Side-chain swaps in a minibinder against a grass C2 domain-containing protein

Target, a C2 domain-containing protein from Poaceae (possibly one domain of it): MECLLGLLKVRVVRGLNLAICDPLTHSSDPYVVLRHGSQKVKSSIRYHSINPEWNEELTLSITNMMLPVKIEVFDKDTFTKDDSMGDAEFGILDFIEIAKQELSHIGDGAVMKTIHPEEENCFATESQITWKDGKVSQDIVLKLRNTETGEIILHLQWVNIPGVAR

Starting binder, 87 residues: QEIEEGFSDEELEELAEALAQFLDQMKEAANDDDDYYDFDEEIVAVLMNLLEAAEEILKASGNSDLYKKIEKIVEQIEIMLEKAKKQ

Predicted complex (target, then binder):
């Protein structure tokens, strides 16, 4: 039973300046796929937008916090295979380690850690792990790889499991 | 080392909602025509861990709507585990 650490709630907030996959309409029909280990979850499709606002919460079970969460954006095609609009990944170790701490003594709104954009990560801007309203959360802006343009904005939360030691 | 600190009704409700959402997501992934999704050994282990967590919620809940919601989650997990073991 040591395999399950908790549930990671990933809110896929929006995409910004995503690739244009239909040059005639200057638009795309994007959706997001998240992966963690063998798990795969999808957002809904936002039609005719390169700045989609999904604001959808996707849930992953976490058994190995050393594995990254992988994200890929696809353009939905009715009759052909969907085209990739880019991809990214982010680590969850720092987030989960902080989210499992006893933080009730910490002032509301505290910034627990700041993760900086680096050449080797996909962060487009600084990302802060914060303690607010009795919850740890993290806002993330990812720069997509394997594409000329596009960013994805995410919001993380953590859900504890009864019987798992904190 | 704090084991089971007495989850509030709000925490149990949040967990139940997250479990239900996770299970719905797995059902959709398994039925996706564009992507075949086998229940491998890792996924079976996840389902067994979720079943144990759901059963712990049942022990903590009384005669609430939460209890009925978690019973349905347990049933869904058990069905998925049976399906996975046939593969």

The site on the target combines strand residues, including Leu7, Gln39 to Val41, Glu57 to Ser61 and Val159, with loop residues such as Leu4, Ser38 and the stretch from Asn160 to Val164. The binder meets it with two helices and with loop residues. All structures and binding effects described here are computed, and none has been measured. Every swap is in the binder, and each variant is built on and compared with the incumbent, the best design up to that point.

Within the binder, the Tyr37Ser and Glu56Tyr swaps increase predicted affinity for the target. In helix 2, Glu56 only grazes target Pro162, whereas Tyr56 packs against it, plausibly because an aromatic face suits a proline ring. Loop residue 37 gives up only marginal contact with target Ser38 to Lys40. The tyrosine is the likelier source of the gain, though it is not tested alone, and both swaps are carried forward.

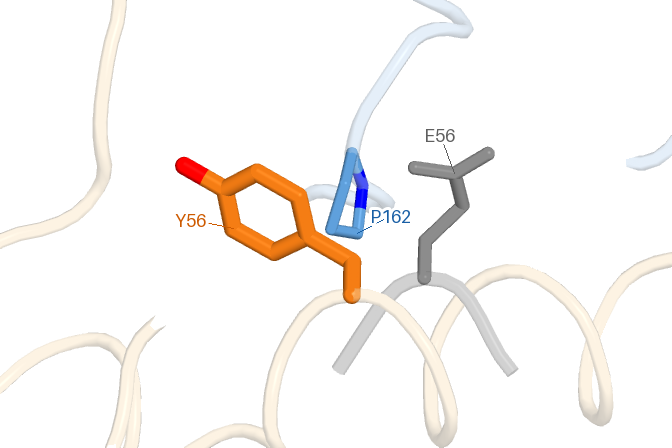
Glu56Tyr beside target Pro162, with the old side chain in gray, the new one in orange and target residues in blue. Throughout, dashed lines are the polar contacts of just the one model drawn; a bond that most other predictions lack is treated as absent in the text.

The Asn49Asp and Tyr56Gln variant brings no predicted gain or loss. Asp49, in helix 2, keeps the packing on target Leu4 and adds a hydrogen bond to its backbone, while Gln56 loses most of the contact with target Pro162. The two effects may cancel. The incumbent stays.

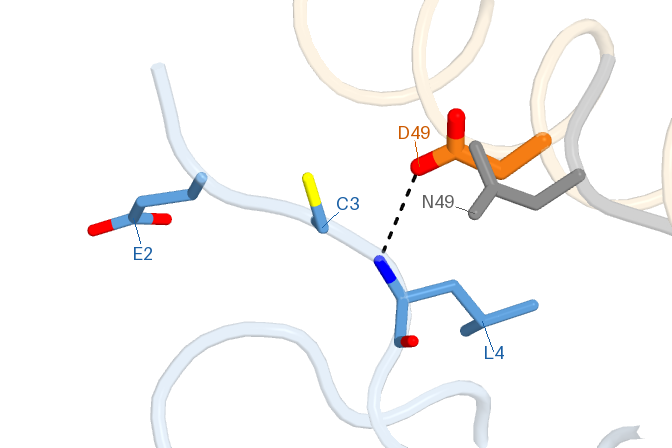
Asn49Asp with target Glu2, Cys3 and Leu4.

Modeling suggests that, upon Phe7Val and Tyr56Phe, the binder loses affinity. Phe7, in the loop before helix 1, lies against target Asn160 and Pro162, but the shorter valine reaches only the proline. Phe56 still packs on Pro162 and adds target Gly163. Lost coverage at position 7 is thus the more evident cost, although the missing tyrosine hydroxyl could also matter. Neither swap is kept.

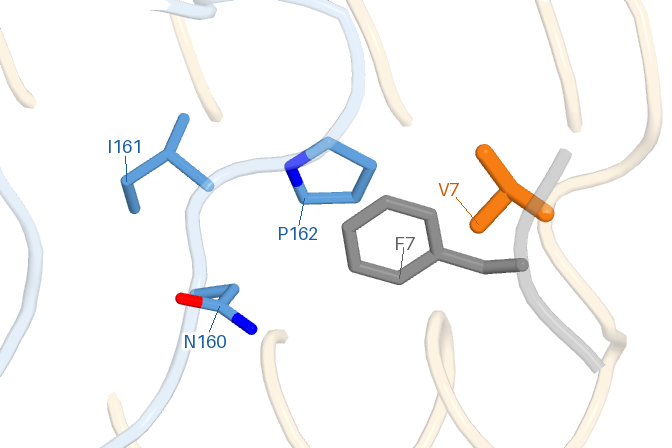
Phe7Val with target Asn160, Ile161 and Pro162.

The Phe22Tyr and Glu28Arg swaps, both in helix 1, raise the binder's predicted affinity. Tyr22 preserves the ring's packing on target Thr59 and Ser61, extends it to Leu60 and forms a hydrogen bond with Ser61. A ring bearing a hydroxyl seems well matched to this partly polar strand. Residue 28 has no stable target contact before or after, so contacts cannot reveal its share. This variant becomes the incumbent.

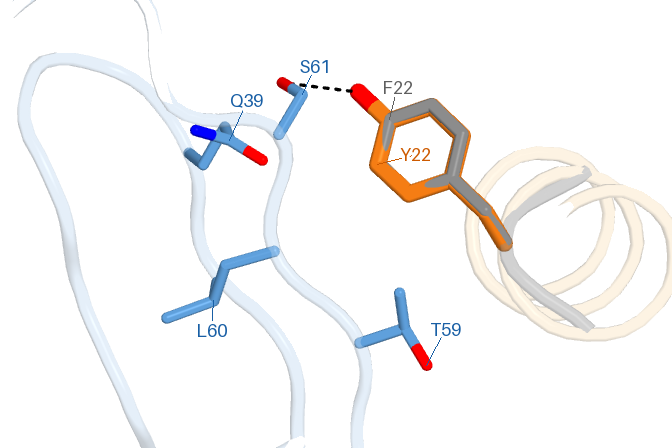
Phe22Tyr with target Gln39, Thr59, Leu60 and Ser61.

The Leu15Ala and Asn49Gly variant is a keeper, predicted to bind the target better. In helix 1, Ala15 gives up the leucine's packing on target Val159 and Pro162, and in helix 2, Gly49 merely brushes target Leu4 and Val164. Elsewhere, binder Glu42 gains a hydrogen bond to the backbone of target Ser38, and binder Ile57 settles on target Pro162. Smaller side chains may let the helices seat better, since the direct contacts alone do not explain the gain.

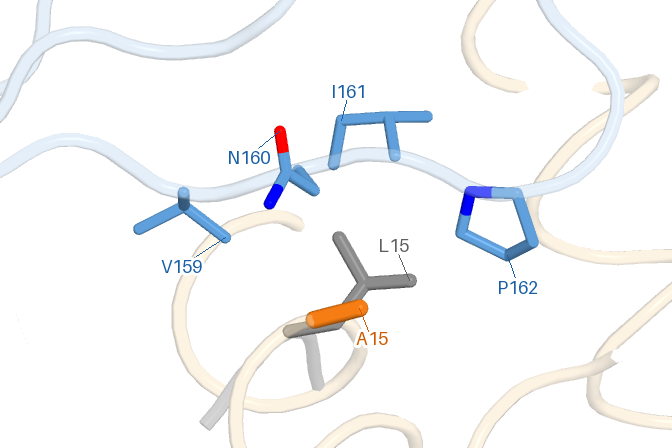
Leu15Ala with target Val159 to Pro162.

Upon Ala15Leu and Ile43Val, the modeled binder retains about the same affinity. The restored leucine packs on target Val159 and Pro162 again, but binder Ile57 loses its hold on that proline. Val43, in helix 2, sheds a faint contact with target Ser38 and Gln39. The result hints that Gly49 mattered more than Ala15 in the preceding gain, without isolating it. The incumbent is unchanged.

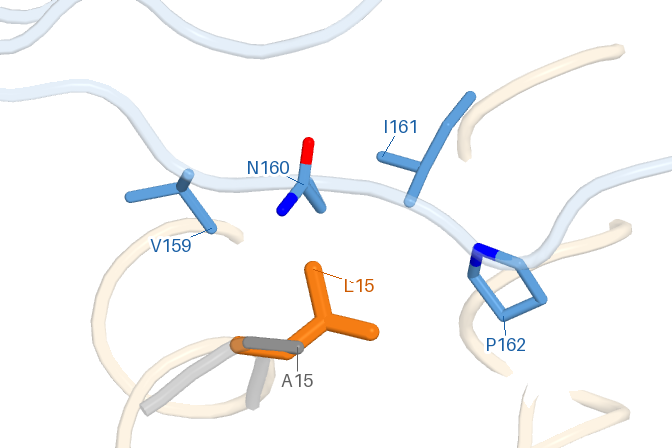
Ala15Leu with target Val159 to Pro162.

Within the binder, the Asp35Glu and Tyr56Glu swaps decrease predicted affinity. Loop residue 35, which had no stable partner, now forms a salt bridge with target Lys40. Glu56 lies on target Pro162 and Gly163, and binder Ala53 loses its packing on the proline. A carboxylate is probably a poorer cover for this nonpolar spot than an aromatic ring, and the new salt bridge does not rescue the variant, which is discarded.

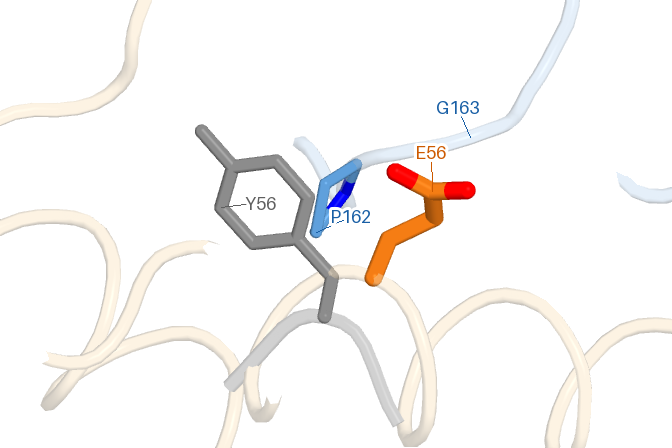
Tyr56Glu with target Pro162 and Gly163.

The Phe7Ala and Asp40Pro variant is predicted to bind worse and is dropped. Ala7 keeps contact with target Pro162 but cannot span Asn160 and Ile161 as the ring did. In the loop before helix 2, Pro40 rests on target Ser38 without the hydrogen bond that the aspartate made. Binder Ala53 and Ile57 also come off target Pro162. Either swap could be responsible.

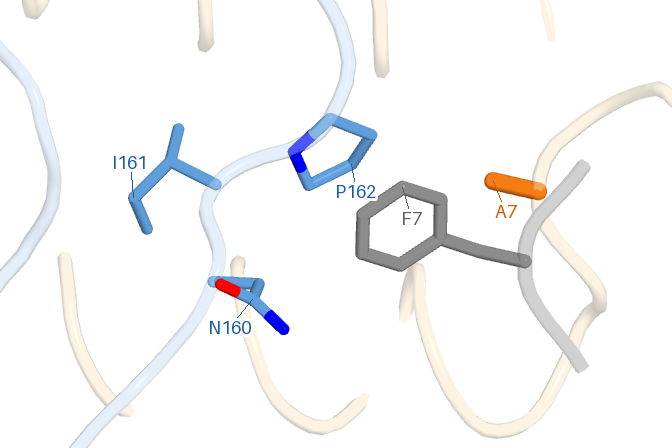
Phe7Ala with target Asn160, Ile161 and Pro162.

Modeling suggests that, upon Gly49Arg and Leu50Trp, the binder suffers a large loss of affinity. Arg49 packs on target Leu4, and Trp50 spreads from Leu4 to Gly6, Leu7, Ser61 and Ile161, with a hydrogen bond to Ser61. Their neighbors in helix 2 lose ground, however: Val46 leaves target Ser61, and Ala53 leaves target Ile161 and Pro162. The two bulky side chains probably prop the helix away from the surface despite their own added contacts. Both are rejected.

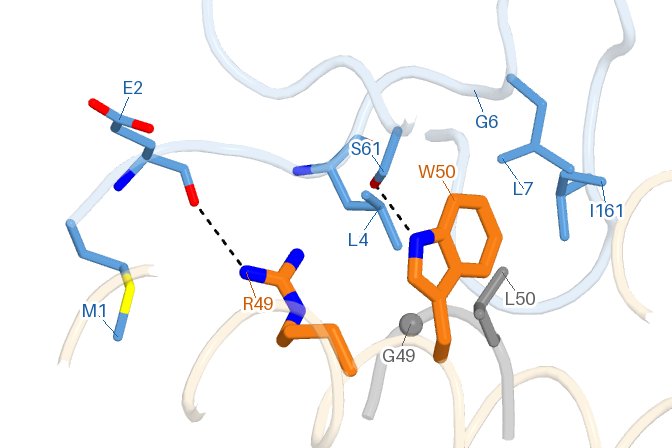
Leu50Trp and Gly49Arg with target Met1, Glu2, Leu4, Gly6, Leu7, Ser61 and Ile161.

The Gln21Lys and Gln25Met swaps in helix 1 lower predicted affinity. Gln21 hydrogen-bonds to target Thr59 and the backbone of Glu57, and Lys21 trades these bonds for a salt bridge with Glu57. Met25 keeps the packing on target Val41, Leu58 and Thr59 but lacks the amide that bonded to the Thr59 backbone. This strand appears to prefer partners for its backbone over extra charge or hydrophobicity, and the glutamines stay.

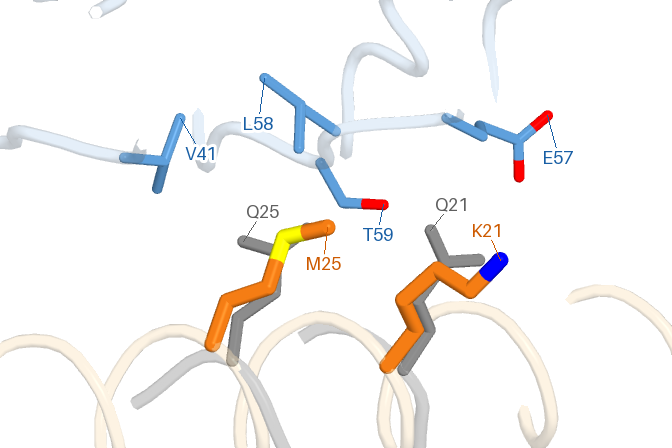
Gln25Met and Gln21Lys with target Val41, Glu57, Leu58 and Thr59.

The Phe7Gln and Glu42Gln variant is expected to bind the target less well. Gln7 makes only a glancing contact with target Pro162, where the phenylalanine covered Asn160 to Pro162. In helix 2, Gln42 still hydrogen-bonds to target Ser38 but loses the bond to its backbone. The loss fits a need for nonpolar bulk at position 7, though the two swaps cannot be separated. The incumbent stands.

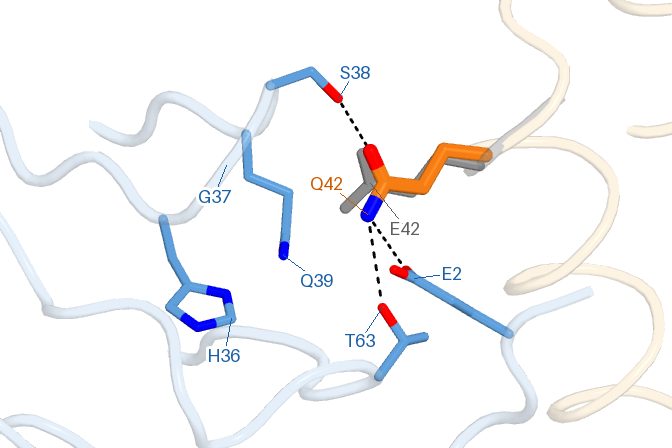
Glu42Gln with target Glu2, His36 to Gln39 and Thr63.

Upon Val46Leu and Glu52Ile, both in helix 2, the modeled binder loses affinity. Leu46 adds target Gln39 to the valine's contact with Ser61, while residue 52 only skims target Gly163 in either form. Binder Asp40 loses its hydrogen bond to target Ser38, and binder Ala53 its packing on target Ile161 and Pro162. The longer side chain at 46 may shift the helix out of place. Neither swap is retained.

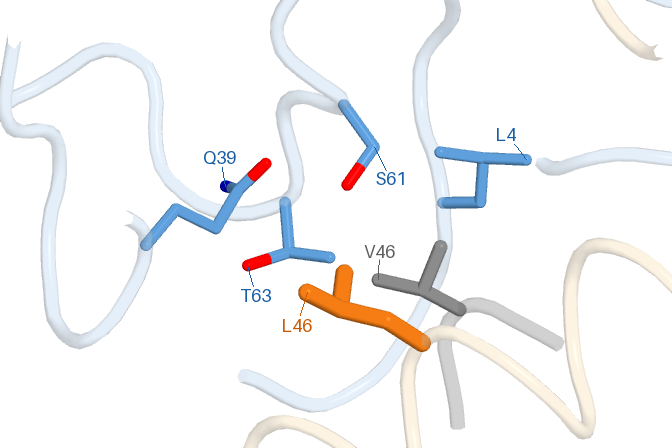
Val46Leu with target Leu4, Gln39, Ser61 and Thr63.

Within the binder, the Asp35Glu and Gly49Ser swaps leave predicted affinity essentially unaltered. Glu35 forms salt bridges with target Lys40 and Lys42, and Ser49 packs on target Leu4, while binder Ala53 slips off target Ile161. Salt bridges from a loop may be worth little because water competes for the charges. The tolerance of Glu35 here also points to Tyr56Glu as the likelier cost in their earlier pairing. The incumbent remains.

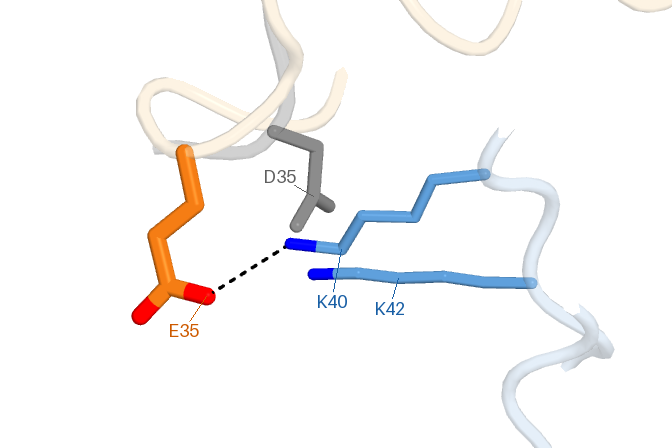
Asp35Glu with target Lys40 and Lys42.

The Leu19Ile and Ala53Gly variant is predicted to bind better and becomes the incumbent. In helix 1, Ile19 packs on target Ile161, which the leucine hardly reached. Gly53 gives up the alanine's packing on target Ile161 and Pro162, yet further back along helix 2, Val46 gains target Leu4 and Leu50 gains target Leu7. Removing the methyl group may let the helix lie closer while the isoleucine takes over at Ile161, but neither swap is tested alone.

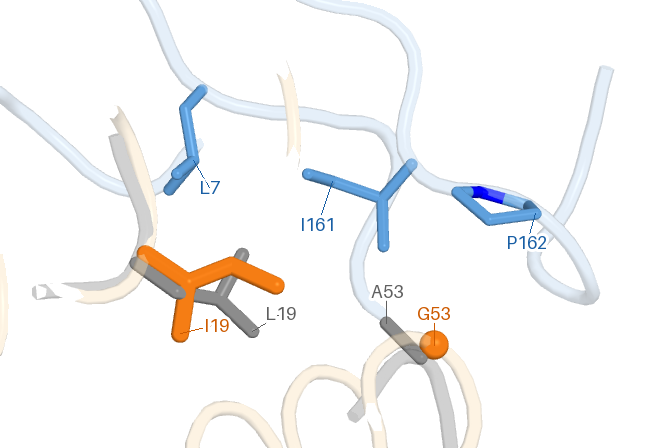
Ala53Gly and Leu19Ile with target Leu7, Ile161 and Pro162.

Modeling suggests that, upon Phe7Met and Ser37Asp, the binder retains its affinity. Met7 packs on target Asn160 and Pro162, though not Ile161, and residue 37 stays clear of the target. A long nonpolar side chain can apparently stand in for the ring at position 7, unlike the short or polar ones in earlier variants. With no gain, the incumbent is kept.

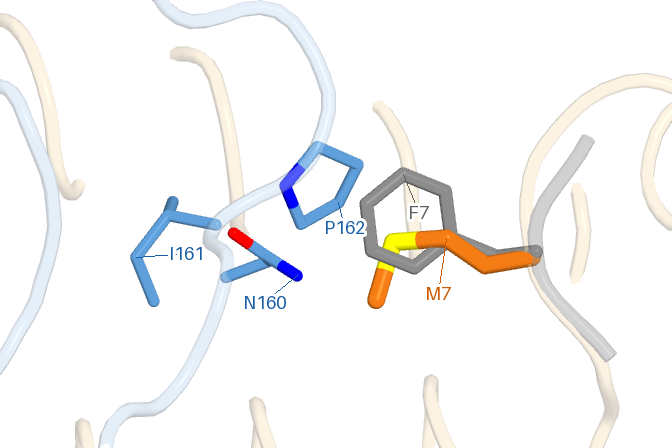
Phe7Met with target Asn160, Ile161 and Pro162.

The Gly49Met and Gly53Val swaps reduce the binder's predicted affinity. Met49 packs on target Cys3 and Leu4, and Val53 on target Ile161 and Pro162, but binder Val46 and Leu50 lose their newly gained contacts with target Leu4 and Leu7, respectively. This supports the inference that bulk on this face holds helix 2 off the target. Both glycines stay.

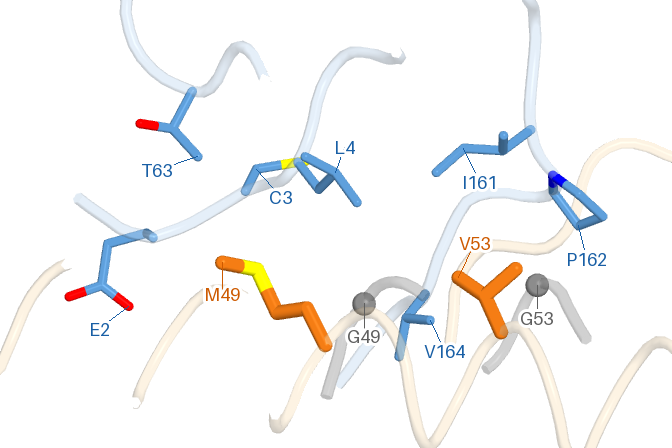
Gly49Met and Gly53Val with target Glu2 to Leu4, Thr63, Ile161, Pro162 and Val164.

The Ala15Leu and Gln21Val variant is predicted to bind worse and is set aside. Leu15 regains target Val159 and Pro162, while binder Phe7 and Ile19 lose target Ile161 and binder Ile57 loses target Pro162. Residue 21 touches target Glu57 and Thr59 only lightly before and after. Leucine was tolerated earlier, so it may crowd the interface now that Ile19 and Gly53 are present, although the valine could contribute.

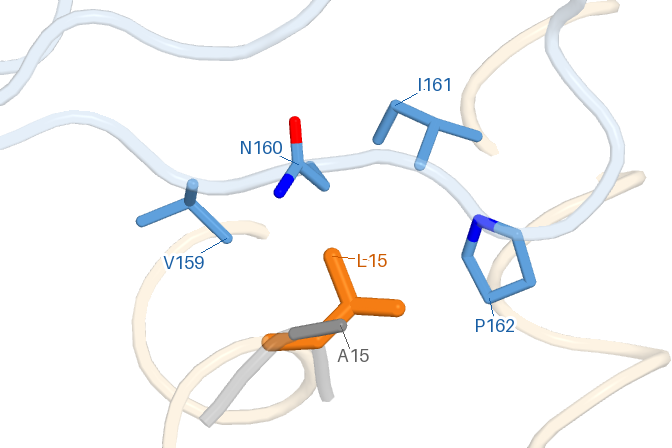
Ala15Leu with target Val159 to Pro162.

Upon Ala15Leu and Val46Thr, the modeled binder loses affinity. Thr46 keeps the valine's packing on target Leu4 and Ser61 and adds a hydrogen bond to Ser61. Leu15 packs on target Pro162, but binder Phe7 and Ile19 again lose target Ile161, and Phe7 also loses target Asn160. The repeated pattern implicates the leucine, without excluding a cost for placing a hydroxyl beside target Leu4. Neither swap is adopted.

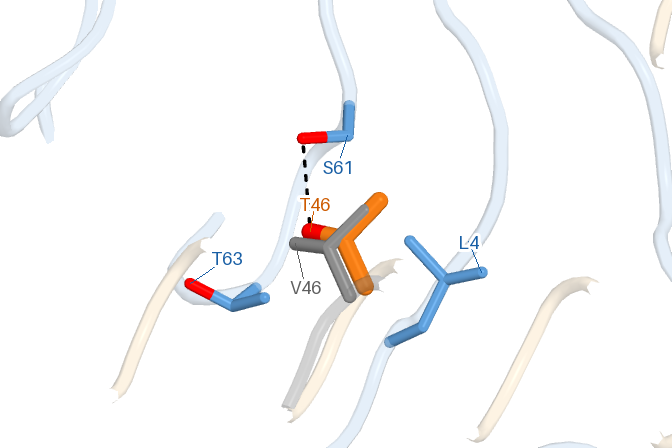
Val46Thr with target Leu4, Ser61 and Thr63.

The best design overall is the Leu19Ile and Ala53Gly variant, which also carries Leu15Ala, Phe22Tyr, Glu28Arg, Tyr37Ser, Asn49Gly and Glu56Tyr. It is predicted to bind far better than the starting binder, and its interface is modeled with confidence.

Final binder: QEIEEGFSDEELEEAAEAIAQYLDQMKRAANDDDDYSDFDEEIVAVLMGLLEGAEYILKASGNSDLYKKIEKIVEQIEIMLEKAKKQ

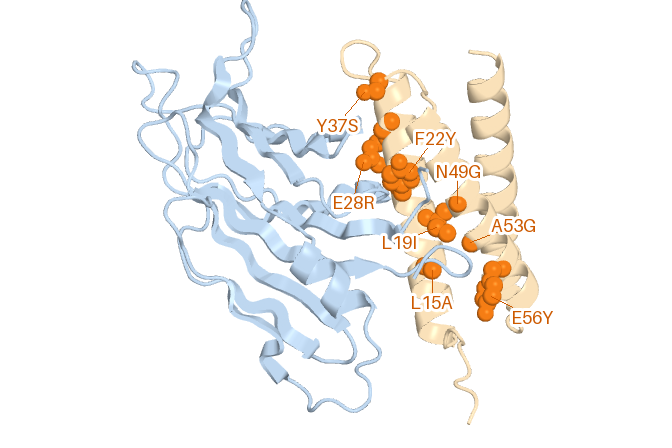
The whole final complex, with the target in pale blue, the binder in pale orange and side chains that differ from the start as orange spheres.

The predictions favor nonpolar cover for target Val159 to Pro162, supplied by binder Phe7 (or methionine), Ala18, Ile19, Tyr56 and Ile57. Along target Thr59 to Ser61 they favor side chains that both pack and hydrogen-bond, namely Tyr22 and Gln25. Binder Asp40 and Glu42 provide hydrogen bonds to target Ser38, and the medium-sized hydrophobic Val46 and Leu50 cover target Leu4, with Leu50 also reaching Leu7. Binder Glu14 and Asp35 pair with target Lys135 and Lys40, but variants with added salt bridges bring no predicted gain.

Positions 15, 49 and 53 fare best when small, apparently leaving room for their neighbors to reach the target. Since all swaps come in pairs, these individual preferences remain inferences. The predictions argue against short or polar side chains at position 7, glutamate at 56, giving up hydrogen bonds to the target backbone and, most strongly, combined bulk at 49 and 50.